Biochemist: The feature that catches my eye is a phenylalanine in a loop of the target, beside a pocket lined with other aromatic side chains. The target is a bacterial protein of the polyketide cyclase/dehydrase and lipid transport family, and the binder is a 64-residue minibinder. Here are the two chains.
Target sequence: MSVILSTAIDIQAPASDVWAVLTDFPTYGEWSTFSKVDGIATMGSKLAMRMPGFNFGSTVTTVRPNEELEWSAQLFNAGVFNGAHTFTLTSNPDGTTRLTNTETFSGWLLRPFEGFFKHGKGSDGGGYASFNQALKKRVEAKVN
Starting binder sequence: DRLEREVRAVETAAREFEKGNPEAVTVLILVAASPRAREILAAMRERGSDPRFVELFERVVRAA

The predicted pose of the binder on its target:
Amino acid sequence: MSVILSTAIDIQAPASDVWAVLTDFPTYGEWSTFSKVDGIATMGSKLAMRMPGFNFGSTVTTVRPNEELEWSAQLFNAGVFNGAHTFTLTSNPDGTTRLTNTETFSGWLLRPFEGFFKHGKGSDGGGYASFNQALKKRVEAKVN
Amino acid sequence: DRLEREVRAVETAAREFEKGNPEAVTVLILVAASPRAREILAAMRERGSDPRFVELFERVVRAA
């Protein structure tokens, strides 16, 4: 089973400003309310994703400065479960940035969630909208 | 206290799942695949967790 969810938002700042906030994992707790991230944004590094009461590991799988950051969590192999979270920054002609926020799920452990992705609240890909808004808010506040 | 934190984590993930947050799926799968999953499920029942959260987590535990 494979699922791709993608959302986008325009941020009134250059890609370098967005990247600076996106990769500053120690400050996530100040603006991101779902998970905190311990680690560094370097290729192959291991991140600790910190939730209230539960921590899990992920691996940084792509770092292209000012363009793309990806991390993934995997259980055994991608046939069982993999969740890759990819952030893509594209410069708009006016100097602002389009953030694309994509989650790619794979594996047979997704079967209990088919209704959620197909017909439920997760089917519109909008579940990441609050993260995008929080990042936008944080980046744009720092311009001041 | 470890078990209580784990129950709270599953309840939080289930609540986020009901809001439509896909990140909750990763959490639910990873906890359900852990060796503590059935102990956590039993503790949720004992403390009277929301039946919808119990049913969701049990469904994932069965798949794992």

Structural biologist: That residue is target Phe113, and binder helices 1, 2 and 4 all reach it. Helix 2 carries most of the interface, running past target Phe54, Phe56, Phe81, Phe105 and Tyr128. All of this, structures and binding effects alike, is computed rather than measured, so experiments could disagree.

Biochemist: Start with R5S + V25W. Binder Arg5, on helix 1, only skims target Gly53. Binder Val25, on helix 2, sits against target Phe105, Phe113, Phe116 and Phe117. Does a big aromatic ring belong among those phenylalanines?

Structural biologist: The pair is predicted to bind much more weakly, so the starting design remains the incumbent. The model no longer places either new residue reliably against the target. Tryptophan is far bulkier than valine, and the likely trouble is a lack of room, though the pair doesn't separate the two substitutions.

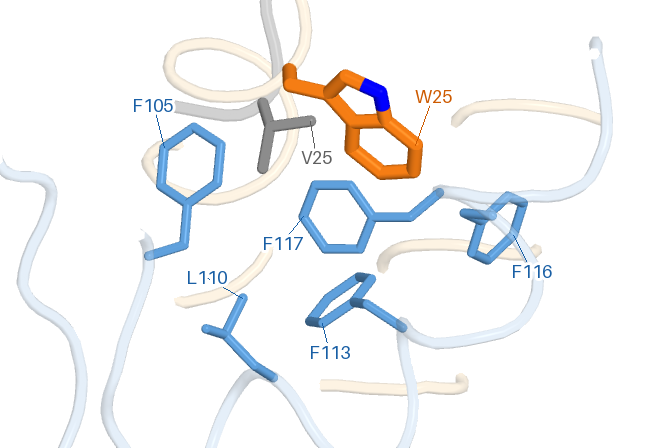
Close-up of V25W, with the old side chain in gray, the new one in orange and target residues Phe105, Leu110, Phe113, Phe116 and Phe117 in blue. These views use one predicted model apiece and draw its polar contacts as dashes; the discussion ignores those that don't recur across predictions.

Biochemist: The next step is T12S, on helix 1. Binder Thr12 has no steady contact with the target. Does trimming a methyl group matter there?

Structural biologist: By the model, binding is essentially unchanged, and the incumbent stays. Ser12 has no steady contact either, which fits the flat result.

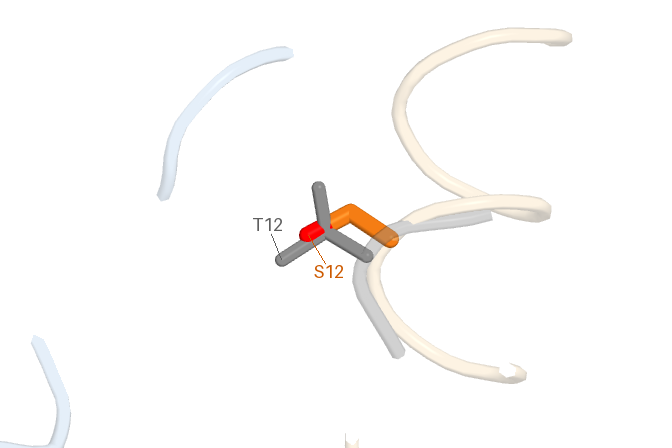
Close-up of T12S, where no target residue is close enough to be drawn.

Biochemist: Now P22E + I29L, both on helix 2. Binder Pro22 touches target Leu5, Phe105 and Tyr128, while binder Ile29 touches target Phe81, Leu109 and Phe113. What happens with an acid at one site and a reshaped greasy side chain at the other?

Structural biologist: This double substitution is much less likely to bind, by the model, and it is dropped. Neither new residue has a dependable position at the interface. A plausible reason is that Glu22 brings a negative charge into a largely greasy patch, but the step can't say how much Leu29 contributes.

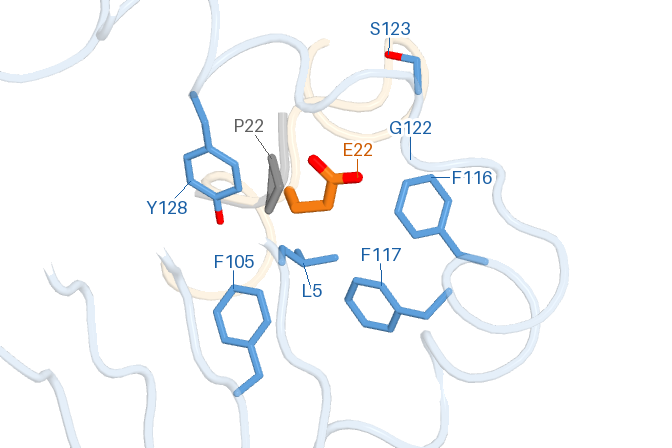
Close-up of P22E, with target residues Leu5, Phe105, Phe116, Phe117, Gly122, Ser123 and Tyr128.

Biochemist: Next is A9T + E23H. Binder Ala9, on helix 1, rests on target Gly53. Binder Glu23, on helix 2, lies against target Phe34 and Tyr128. How does this pair fare?

Structural biologist: It is predicted to bind more tightly, so Thr9 and His23 are carried forward in a new incumbent. His23 keeps Phe34 and Tyr128 and adds target Met51, Phe54 and Phe56, while Thr9 now meets Phe54. Replacing a charged side chain with an aromatic ring probably suits these aromatic neighbors, although the gain belongs to the pair.

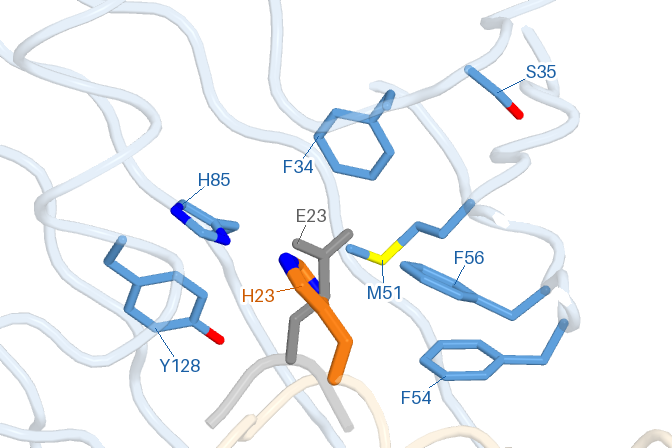
Close-up of E23H, with target residues Phe34, Ser35, Met51, Phe54, Phe56, His85 and Tyr128.

Biochemist: Consider E18S, near the end of helix 1. In the incumbent, binder Glu18 comes only loosely near target Lys121. Is the negative charge worth keeping beside a lysine?

Structural biologist: The model sees no real difference, and Glu18 stays. Ser18 is just as loosely placed near Lys121, so the acid seems to have been doing little there.

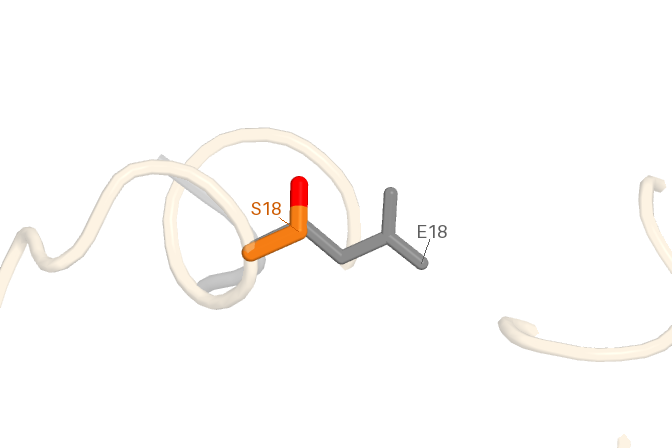
Close-up of E18S, where no target residue is close enough to be drawn.

Biochemist: What about E18D at the same position, which keeps the charge but shortens the side chain?

Structural biologist: Again, predicted binding is about level, and the incumbent is kept. The backbone of Asp18 now hydrogen-bonds to Lys121, and binder Val25 touches target Phe105. Those extra contacts bring no predicted benefit, and the contacts don't show why.

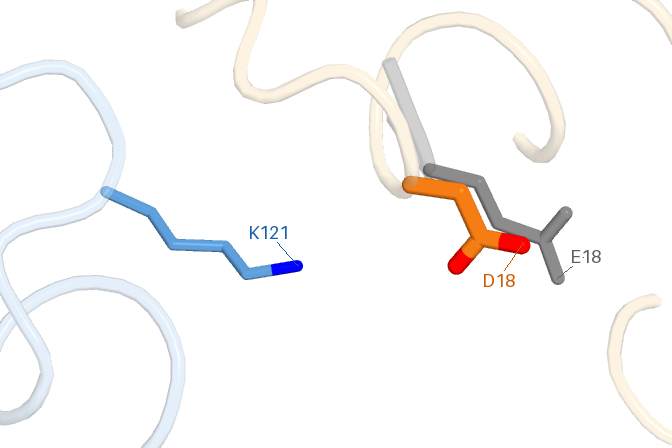
Close-up of E18D, with target residue Lys121.

Biochemist: The following step is L28W + I29F, side by side on helix 2. Binder Leu28 touches target Phe113, and binder Ile29 touches target Phe81, Leu109 and Phe113. Would two aromatic rings do well here?

Structural biologist: They are predicted to impair binding severely, so Leu28 and Ile29 remain. The model loses a trustworthy placement for both. Two larger side chains may simply overfill the space, but the pair leaves open which one does the damage.

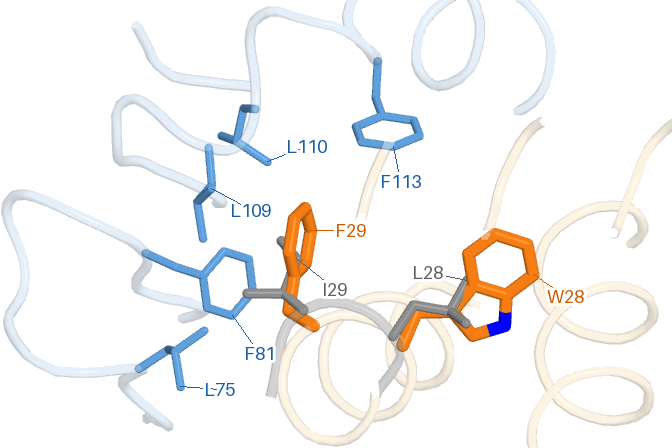
Close-up of L28W + I29F, with target residues Leu75, Phe81, Leu109, Leu110 and Phe113.

Biochemist: T12S returns in T12S + F17L, both on helix 1. In this incumbent, binder Thr12 touches target Gly53 and Phe54, and binder Phe17 touches target Phe113 and Phe116. What does giving up a ring do?

Structural biologist: The new pair is more likely to bind, by the model, and both substitutions join the incumbent. Leu17 still meets Phe113 and Phe116, Ser12 keeps Gly53 but not Phe54, and Val25 gains Phe105. T12S alone was neutral in the starting design, which hints that Leu17 matters more. The background has changed since then, though, and the contacts don't clearly explain the gain.

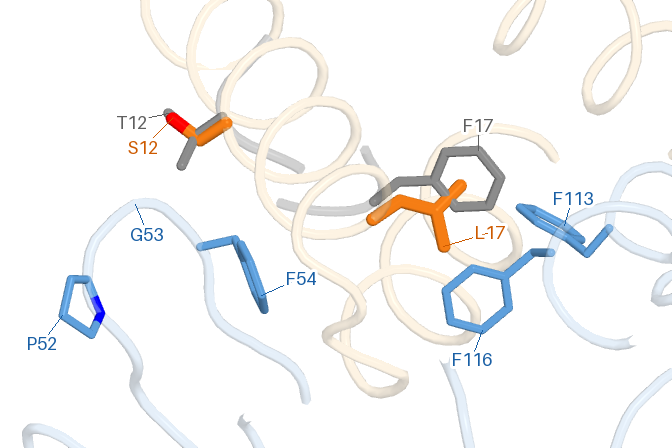
Close-up of T12S + F17L, with target residues Pro52, Gly53, Phe54, Phe113 and Phe116.

Biochemist: Over on helix 4, A63S adds a hydroxyl to binder Ala63, which rests on target Pro112. Does it help?

Structural biologist: Predicted affinity barely moves, so alanine is retained. Ser63 makes the same contact with Pro112, and the small polar addition appears to be tolerated without being rewarded.

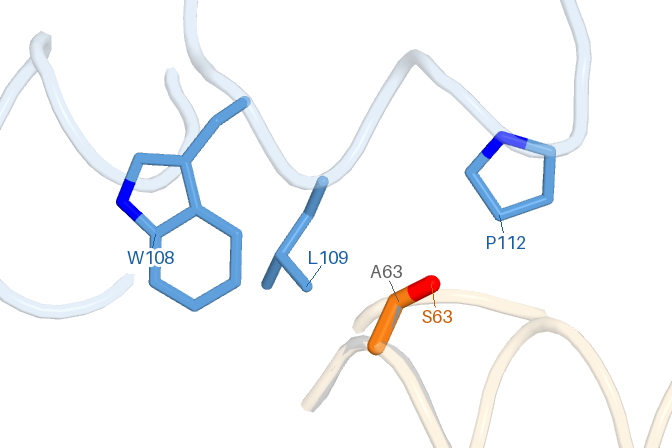
Close-up of A63S, with target residues Trp108, Leu109 and Pro112.

Biochemist: Take E16R + A64L. Binder Glu16, on helix 1, lies against target Phe54. Binder Ala64, at the chain's end, only grazes target Trp108 and Leu109. One substitution reverses a charge, and the other adds greasy bulk.

Structural biologist: Together they are predicted to bind far more weakly, and the incumbent is unchanged. Leu64 does gain a firm contact with Leu109, but Arg16 gives up Phe54 and merely comes near target Met51. Losing the Phe54 contact may be part of the cost, though the contacts hardly account for so large a drop, and the two changes aren't separated.

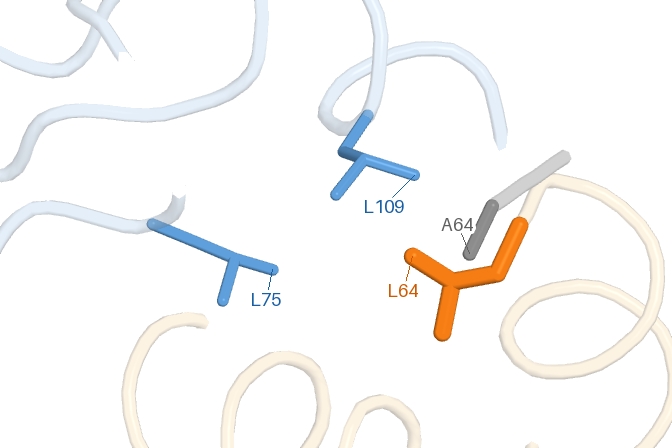
Close-up of A64L, with target residues Leu75 and Leu109.

Biochemist: Now H23G + R59K. Binder His23 touches target Phe34, Met51, Phe54, Phe56 and Tyr128, and binder Arg59, on helix 4, sits loosely near target Pro112. What if the ring is removed altogether?

Structural biologist: The result is predicted to bind more weakly, so His23 and Arg59 stay. Gly23 keeps only a hydrogen bond from its backbone to Tyr128, while Lys59 settles against Pro112. The likely cost is the loss of the side chain that filled this aromatic corner, with the caveat that two residues changed.

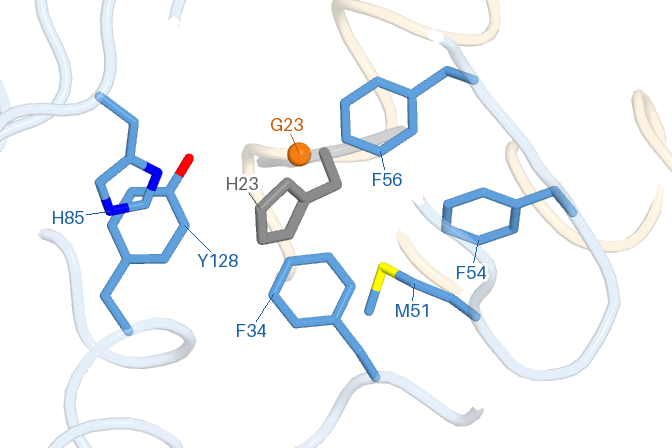
Close-up of H23G, with target residues Phe34, Met51, Phe54, Phe56, His85 and Tyr128.

Biochemist: T9Q is a single substitution on helix 1. Binder Thr9 touches target Phe54. Does a longer, polar side chain find anything to do?

Structural biologist: It is predicted to improve binding, and Gln9 enters the incumbent. Gln9 still lies against Phe54, and its side chain also hydrogen-bonds to target Asn55, at both the backbone and the side chain. The longer amide probably reaches polar partners that threonine didn't.

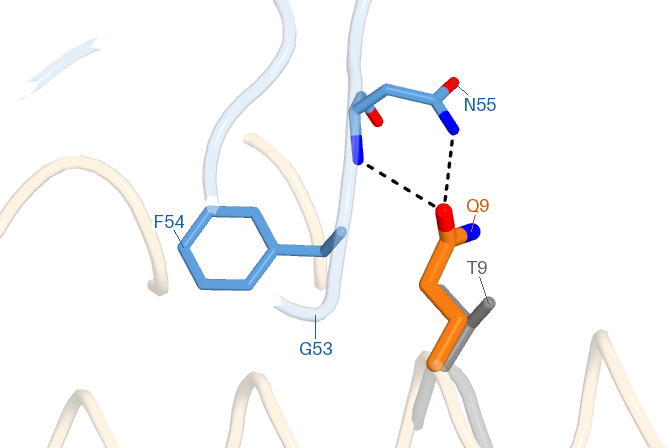
Close-up of T9Q, with target residues Gly53, Phe54 and Asn55.

Biochemist: Position 23 comes up again in R8K + H23I. Binder Arg8 only brushes target Gly53, and binder His23 has the same aromatic neighbors as before, plus Met51. Can a purely greasy side chain stand in for histidine?

Structural biologist: This version is less likely to bind, by the model, and histidine holds its place. Ile23 keeps Phe34, Met51, Phe54 and Phe56 but loses Tyr128, and Lys8 is as loosely placed as Arg8 was. Isoleucine has neither an aromatic ring nor a polar group, which may be why it falls short, though the pair doesn't prove it.

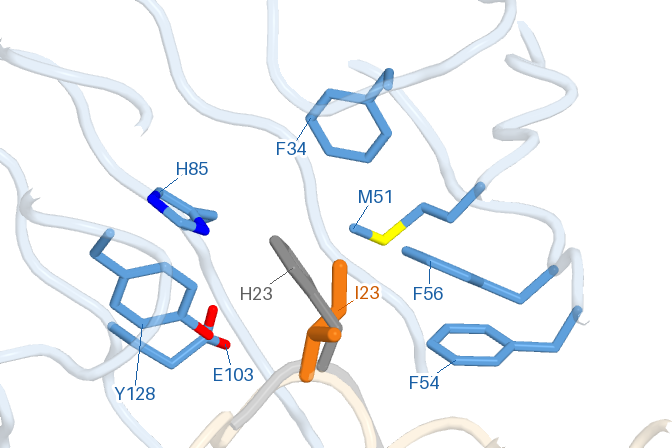
Close-up of H23I, with target residues Phe34, Met51, Phe54, Phe56, His85, Glu103 and Tyr128.

Biochemist: Here is I29L by itself. Binder Ile29 touches target Phe81, Leu109 and Phe113, and leucine is the same size with its branch moved. Is that enough to matter?

Structural biologist: Yes, it is predicted to weaken binding, and Ile29 is kept. Leu29 touches the same three target residues, so its own contacts don't explain the drop. Nearby, Pro22 trades Gly127 for Gly122, and Val60 loses Pro112. The spot may be sensitive to side-chain shape.

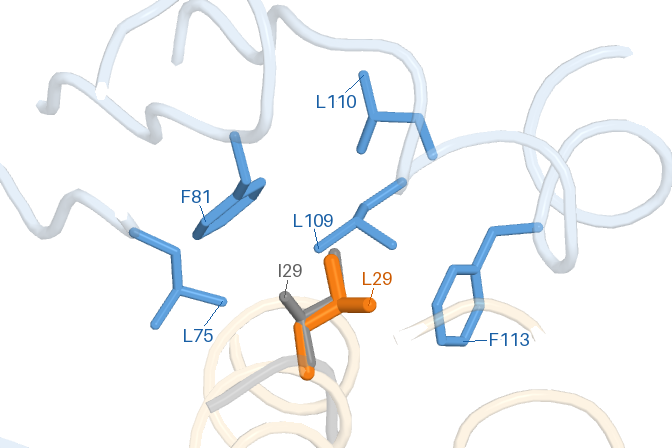
Close-up of I29L, with target residues Leu75, Phe81, Leu109, Leu110 and Phe113.

Biochemist: And I29V + L56I? Valine keeps the branch near the backbone but is smaller. Binder Leu56, on helix 4, only skims target Pro112 and Phe113.

Structural biologist: Predicted binding is again weaker, and the incumbent stands. Val29 keeps all of Ile29's contacts, and Ile56 now presses on Phe113. Valine's smaller size may fill the space less well, but Ile56 could share the blame.

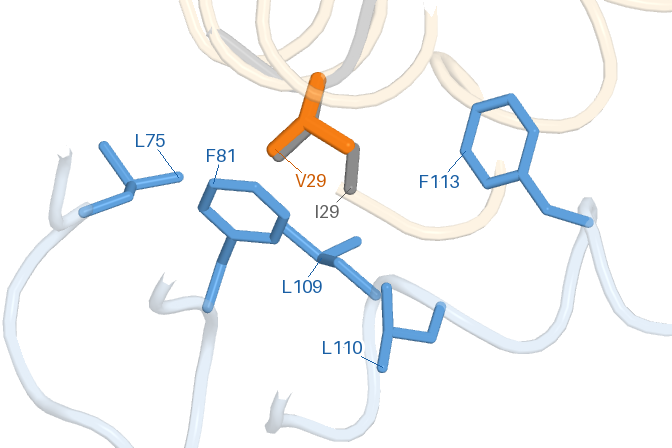
Close-up of I29V, with target residues Leu75, Phe81, Leu109, Leu110 and Phe113.

Biochemist: Next, G20L + A63G. Binder Gly20, in the loop after helix 1, runs close to target Phe116, Lys121, Gly122 and Gly127 without firm contact. Binder Ala63 is loosely near target Trp108, Leu109 and Pro112.

Structural biologist: The model expects a large loss of binding, so both original residues stay. Neither replacement has a reliable position. Leu20 puts a bulky side chain where there was none, close to the target, and crowding is a reasonable suspicion. Gly63 can't be ruled out as a contributor.

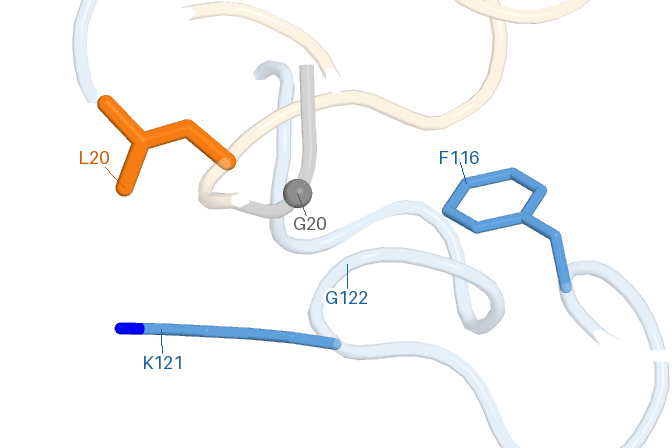
Close-up of G20L, with the variant laid onto the earlier design's pose and target residues Phe116, Lys121 and Gly122.

Biochemist: Then L17S + A24V. Binder Leu17 touches target Phe113 and Phe116, and binder Ala24, on helix 2, passes near target Phe54. One site loses grease while the other gains it.

Structural biologist: On balance, the exchange is predicted to impair binding, and it is not adopted. Ser17 keeps Phe116 but loses Phe113, Val24 gains Phe54, and Pro22 loses Phe116 and Gly127. A small polar side chain is probably a poor match for two phenylalanines, though the pair leaves some doubt.

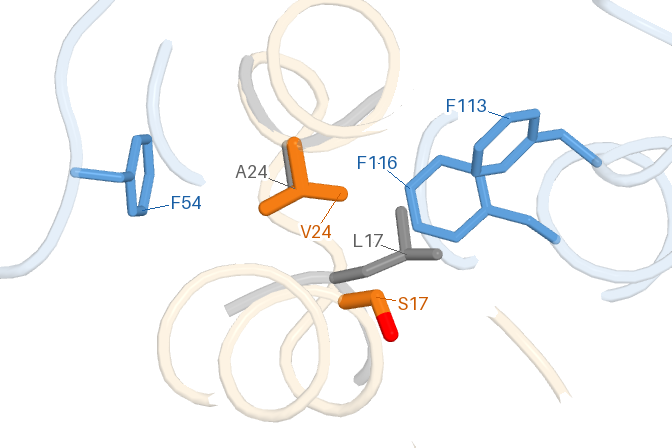
Close-up of L17S + A24V, with target residues Phe54, Phe113 and Phe116.

Biochemist: So which design comes out on top?

Structural biologist: The best is the incumbent that T9Q produced. It differs from the start by A9Q, T12S, F17L and E23H, and is predicted to bind far more tightly.
Final binder sequence: DRLEREVRQVESAARELEKGNPHAVTVLILVAASPRAREILAAMRERGSDPRFVELFERVVRAA

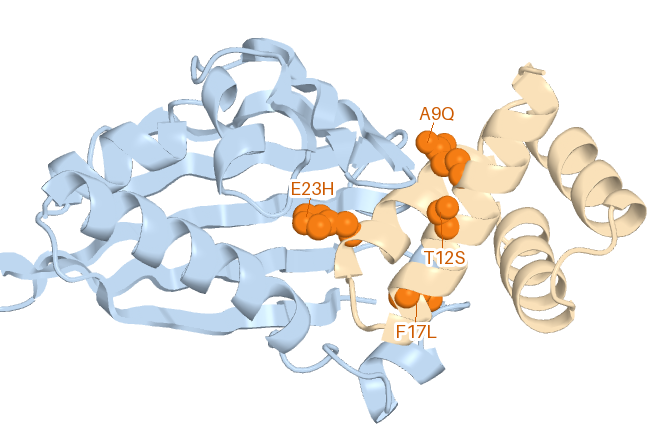
The whole final complex, with the target in pale blue, the binder in pale orange and the side chains that differ from the start as orange spheres.

Biochemist: What does this target want from a binder?

Structural biologist: The predictions favor a snug, mostly greasy helix 2. Position 25 holds valine and position 28 leucine, and the pairs that put tryptophan at either did badly. Position 29 favors isoleucine: leucine alone is predicted to be worse, and the pairs with valine or phenylalanine also lose. Proline suits position 22, while the pair that brought in glutamate there fared very poorly.

Biochemist: And the more polar spots?

Structural biologist: Position 23 favors histidine, which meets Phe34, Met51, Phe54, Phe56 and Tyr128. Glutamate, glycine and isoleucine all appear in weaker designs, though always alongside a second change. Position 9 has the clearest evidence, since glutamine beats threonine on its own and reaches Asn55. At position 17, leucine looks better than phenylalanine or serine against Phe113 and Phe116, again from paired changes.

Biochemist: What should a designer avoid, and where is there freedom?

Structural biologist: The predictions advise against oversized side chains in the helix 2 core, and against a charge at position 22. Bulk at Gly20 and arginine at position 16 are also suspect, but neither was isolated. Position 18 accepts glutamate, aspartate or serine with little predicted change, and position 63 accepts alanine or serine. Those are places to adjust other properties, while the contacts around Phe113, Phe54 and Tyr128 are the ones to protect.